Target, the tRNA threonylcarbamoyladenosine biosynthesis protein TsaE from Actinomycetes: MSLPTANDTWDLGRRIAAAIRPGDVVVLTGPLGAGKTVLAQGIGAGLGVLSGVISPTFVLARVHREGRLPFVHVDAYRLAGFAELDDLDLDSDVADSVTVIEWGEGLADRLASEHLHVLIDRSGLDERRTAVLHANGAGWLRRLDEINR

Starting binder, a 67-residue minibinder: SMKMLYHMGRIMHMLFMAMVEEEDRPEEEEFLRLYREFQAAEGDPARSKELFRRMGKIYQKVLKRRQ

The site combines strand residues of the target (V72, V74, T99) with nearby helices and loops (A76, L79, L90, W103, R110). Binder helix 1 lies along this largely hydrophobic surface, with helix 3 beside it. Every structure and outcome here is a computed prediction, with no laboratory measurement behind it.

## Round 1

Problem: True or false: L63->F, in binder helix 3, would outperform the starting design.

Solution: True, it is predicted to bind better. Leucine contacts target Y77, while phenylalanine also reaches A76. The broader ring probably covers this patch more fully, although binder S1 and Q60 lose hydrogen bonds. L63->F is carried forward into the running best.

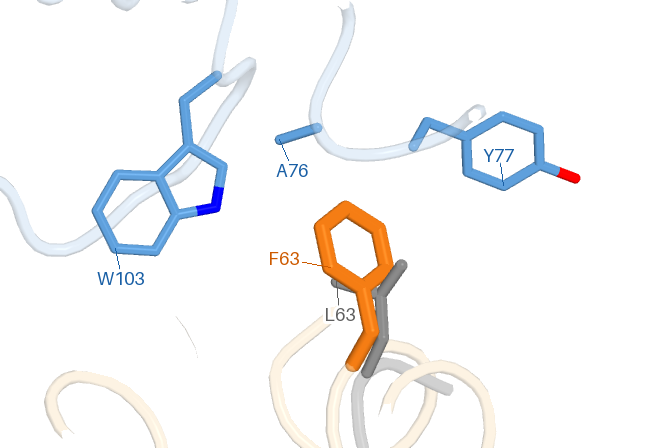
L63->F beside target A76, Y77 and W103, with the old side chain gray, the new one orange and target residues blue. The close-ups each come from a single predicted structure, whose polar contacts are dashed; some don't hold up in repeat predictions, and the text doesn't count them.

## Round 2

Problem: What is K57->E, in helix 3, likely to do to binding?

Solution: Likely nothing. Neither side chain keeps steady contact with the target, which may be why reversing the charge matters so little. The running best stands.

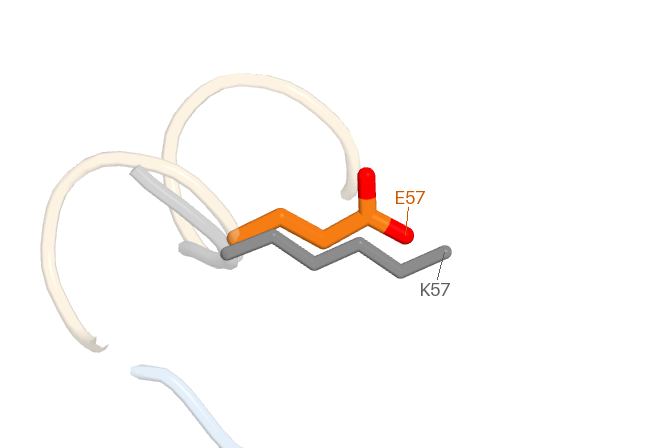
K57->E, with no target residue near enough to draw.

## Round 3

Problem: Assess whether L15->F, in helix 1, damages binding.

Solution: It does; predicted binding suffers. Phenylalanine keeps leucine's contacts with target A76, I101 and W103 and adds V27 and L111. However, binder M4 loses its backbone hydrogen bond to target L90, suggesting that the bulky ring disturbs how the helix sits.

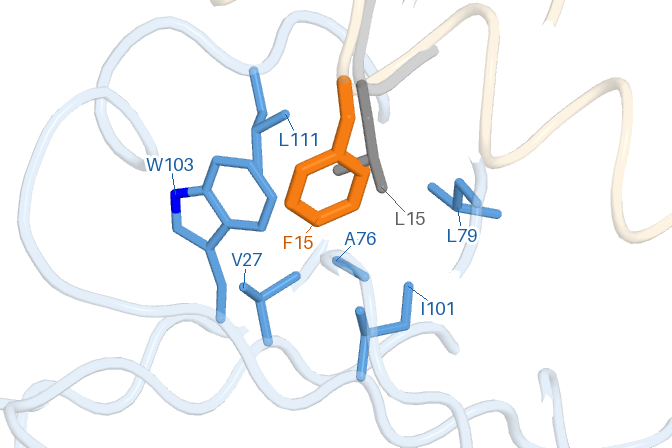
L15->F among target V27, A76, L79, I101, W103 and L111.

## Round 4

Problem: Is L15->A a favorable change for binding?

Solution: No, it is predicted to be strongly unfavorable. Alanine retains target W103 but loses A76 and I101. A lone methyl group probably leaves this hydrophobic pocket underfilled.

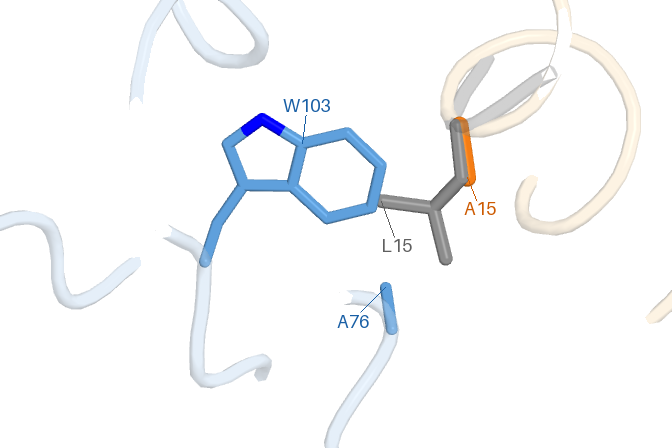
L15->A near target A76 and W103, with the old binder laid onto the new pose.

## Round 5

Problem: True or false: M8->F, in helix 1, would outperform the running best.

Solution: False, it is predicted to underperform. Both residues contact target L60 and A61, but phenylalanine trades V74 for V72 and L88, and binder I11 loses target V74 and T99. Flexible methionine may fit against the strands better than a rigid ring.

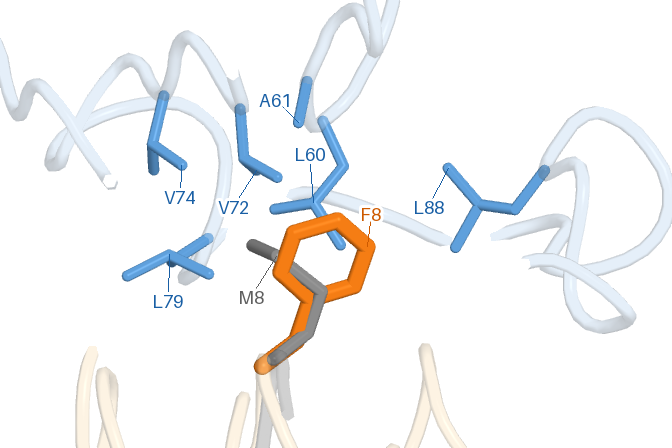
M8->F among target L60, A61, V72, V74, L79 and L88.

## Round 6

Problem: What is Y59->F, in helix 3, likely to do to binding?

Solution: Likely diminish it. Removing the hydroxyl removes a hydrogen bond to the backbone of target A76. The ring stays against L79 and exchanges A80 for W103, so the hydroxyl may be what holds it in position.

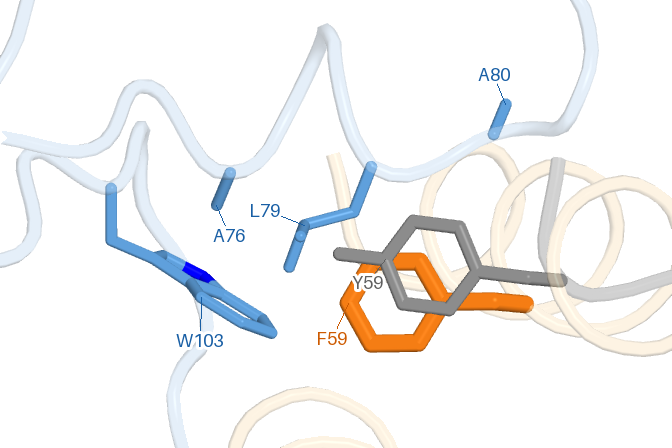
Y59->F beside target A76, L79, A80 and W103.

## Round 7

Problem: Assess whether L15->K damages binding.

Solution: It does; modelled binding weakens. Lysine keeps target A76 and W103, loses I101, and hydrogen-bonds to the backbone of W103 and E105. Those bonds apparently cannot repay the cost of placing a charge in a hydrophobic pocket.

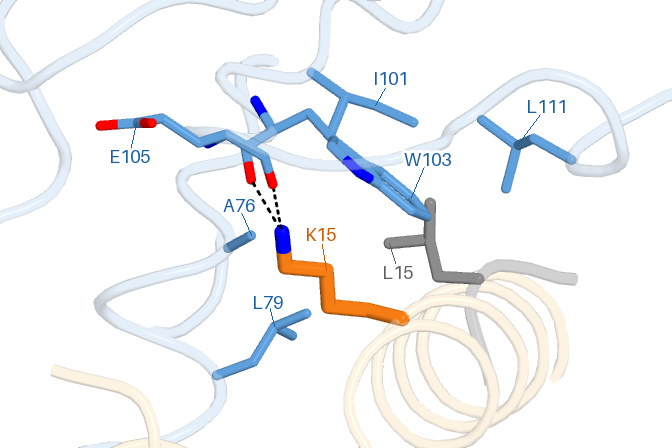
L15->K among target A76, L79, I101, W103, E105 and L111.

## Round 8

Problem: Is M19->I, at the end of helix 1, a favorable change?

Solution: No, the prediction is unfavorable. Isoleucine keeps target W103 and adds L107, so its own contacts do not explain the decline. Losses elsewhere, including binder F63 against target A76, may contribute.

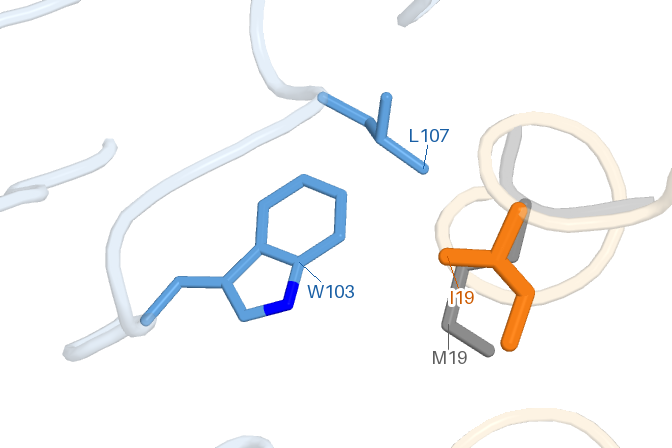
M19->I beside target W103 and L107.

## Round 9

Problem: True or false: L15->R would outperform the running best.

Solution: False, it is predicted to fall far behind. Like lysine, arginine gives up target I101 and bonds to the backbone of W103 and E105. Its larger charged group is probably even harder to accommodate.

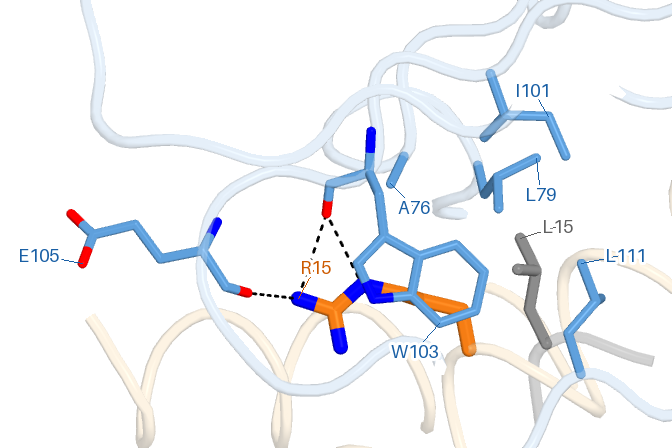
L15->R among target A76, L79, I101, W103, E105 and L111.

## Round 10

Problem: What is H7->S, in helix 1, likely to do to binding?

Solution: Likely diminish it. Histidine rests against target V72 and V94 and hydrogen-bonds to T99. Serine gains a bond to the V94 backbone but loses V72 and T99, presumably because it is too short to span them.

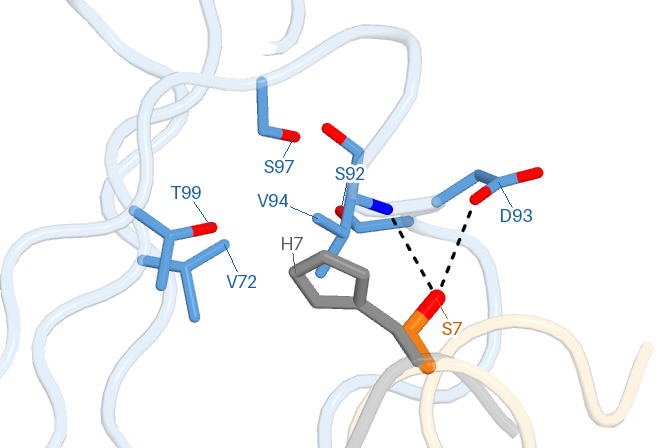
H7->S near target V72, S92, D93, V94, S97 and T99.

## Round 11

Problem: Assess whether E21->Y, in the loop after helix 1, damages binding.

Solution: It doesn't; predicted binding is stable. A salt bridge to target R110 gives way to a hydrogen bond and packing with the same arginine, seemingly an even trade. The mutation is not kept.

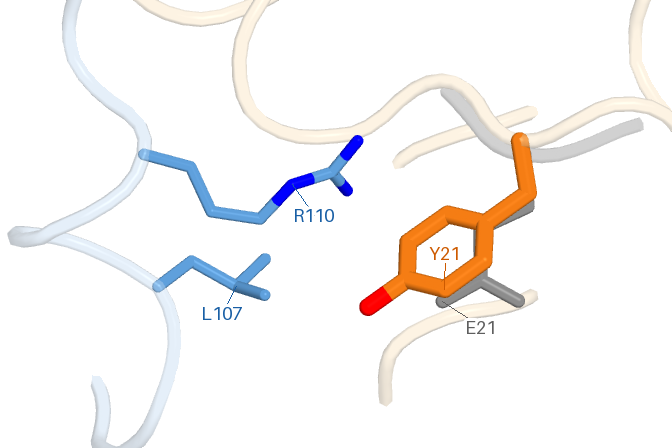
E21->Y near target L107 and R110.

## Round 12

Problem: Is F52->Y, in helix 3, a favorable change?

Solution: Yes, it is predicted to be favorable. The added hydroxyl allows a hydrogen bond to the backbone of target L79. The ring keeps F82 and exchanges L60 and L85 for L79, A80 and A83, while binder M4 and L5 gain target F82 and A83, respectively. The new bond plausibly anchors this rearranged packing. F52->Y joins L63->F in the running best.

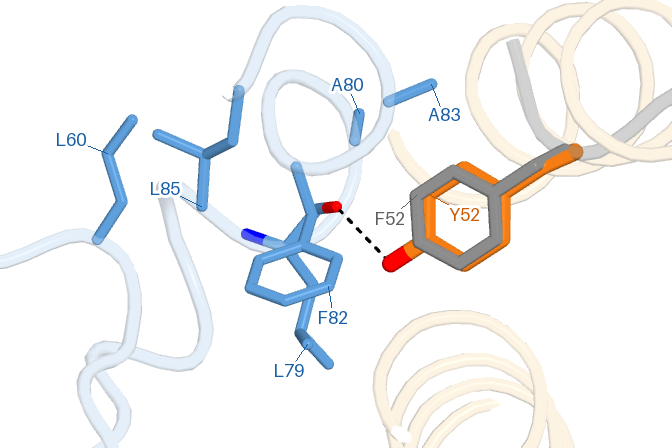
F52->Y among target L60, L79, A80, F82, A83 and L85.

## Round 13

Problem: True or false: Y59->Q would outperform the running best.

Solution: False, its predicted binding is far worse. Glutamine only grazes target A76, L79 and A80, losing both the backbone hydrogen bond and the firm packing. Together with round 6, this suggests that ring and hydroxyl both matter.

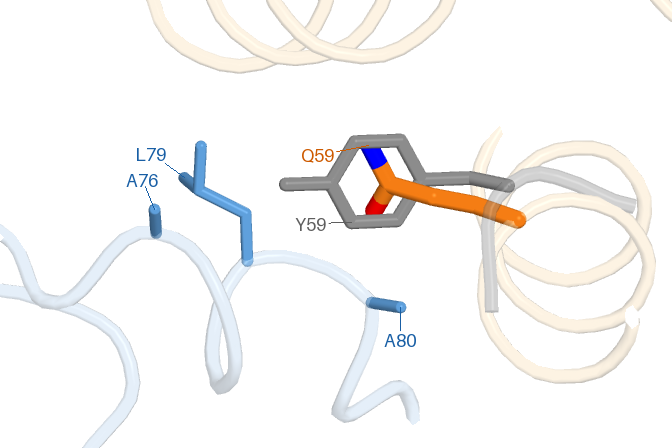
Y59->Q near target A76, L79 and A80.

## Round 14

Problem: What is L15->V likely to do to binding?

Solution: Likely nothing, and leucine stays. In this running best, leucine contacts target A76, W103 and L111, while valine keeps only W103. Alanine does the same in the earlier design yet fares badly, so contacts alone do not explain the tie. Valine may supply just enough hydrophobic bulk.

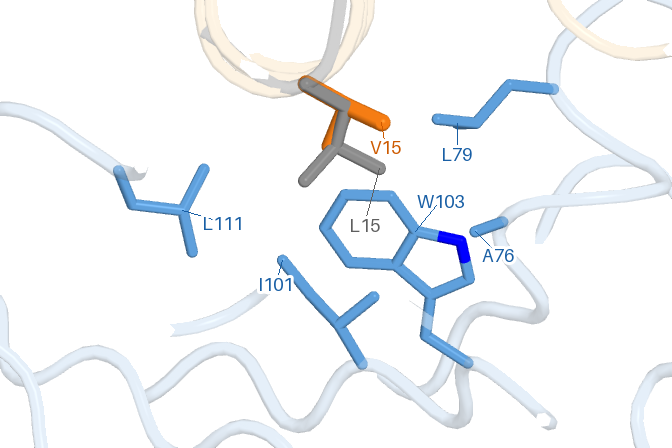
L15->V among target A76, L79, I101, W103 and L111.

## Round 15

Problem: Assess whether L15->F damages binding now that the binder carries Y52.

Solution: It does; predicted binding suffers again. The ring adds target V27, L79 and I101, but binder M4 and L5 lose their contacts with target F82 and A83. Extra bulk here seems to compromise packing farther along the helix.

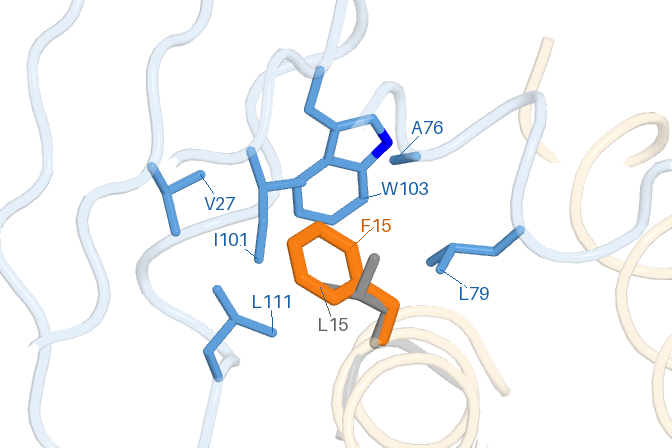
L15->F among target V27, A76, L79, I101, W103 and L111.

## Round 16

Problem: Is P26->G, in helix 2, a favorable change?

Solution: It is predicted to be neutral and is not kept. Neither residue has a lasting target contact, and the other contacts are unchanged despite glycine's greater flexibility.

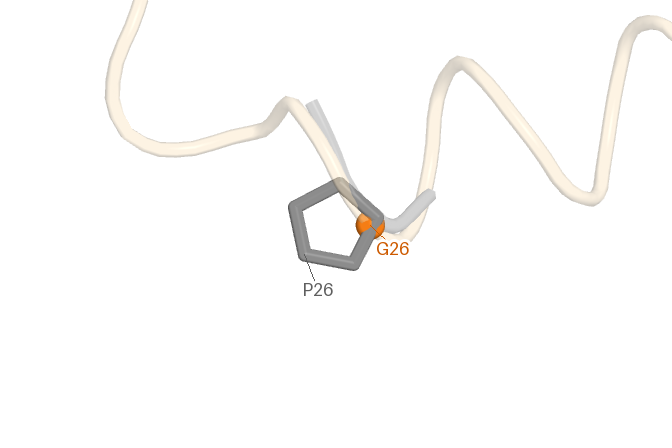
P26->G, with no target residue near enough to draw.

## Round 17

Problem: True or false: K57->E would outperform the running best that carries Y52.

Solution: False, the two are predicted to tie. Position 57 again makes no steady target contact, and the contacts gained and lost elsewhere appear to balance. Lysine stays.

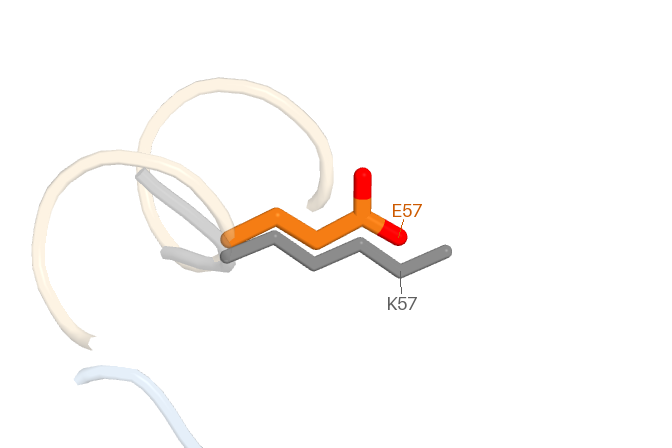
K57->E, with no target residue close enough to show.

## Round 18

Problem: What is L15->H likely to do to binding?

Solution: Likely diminish it greatly. Histidine hydrogen-bonds to target W103 but loses L111. The pose shifts, and binder M2 and K3 lose their hold on target L90. A polar ring probably suits this pocket poorly in both shape and chemistry.

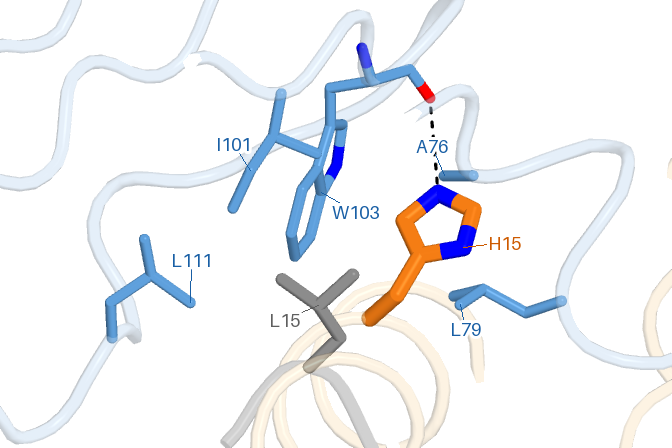
L15->H among target A76, L79, I101, W103 and L111.

## What the target wants

The overall best design carries F52->Y + L63->F. It is predicted to bind far better than the start, with a confidently modelled interface.

Final binder: SMKMLYHMGRIMHMLFMAMVEEEDRPEEEEFLRLYREFQAAEGDPARSKELYRRMGKIYQKVFKRRQ

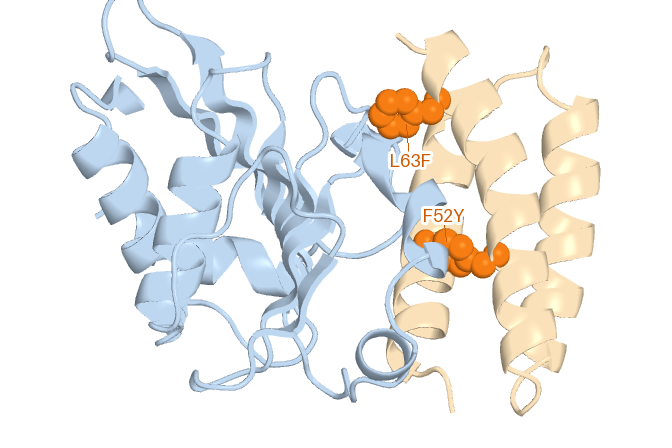
The final complex, with the target pale blue, the binder pale orange and the mutated side chains as orange spheres.

On binder helix 3, the predictions favor aromatic residues: tyrosines at 52 and 59, which hydrogen-bond to the backbone of target L79 and A76, respectively, and phenylalanine at 63 against target A76, Y77 and W103.

On helix 1, they favor a medium-sized aliphatic residue at 15, either leucine or valine, facing target W103. Histidine is preferred to serine at 7, and methionine to phenylalanine at 8 and to isoleucine at 19. Binder residues 3 to 5 also form backbone hydrogen bonds with target L90, though no round mutates them. Positions 21, 26 and 57 tolerate the substitutions tried.

The predictions argue against charged, aromatic or very small side chains at 15, and against removing the hydroxyl or ring at 59. Added contacts at a mutated position are no guarantee of better predicted binding, especially when packing is lost elsewhere.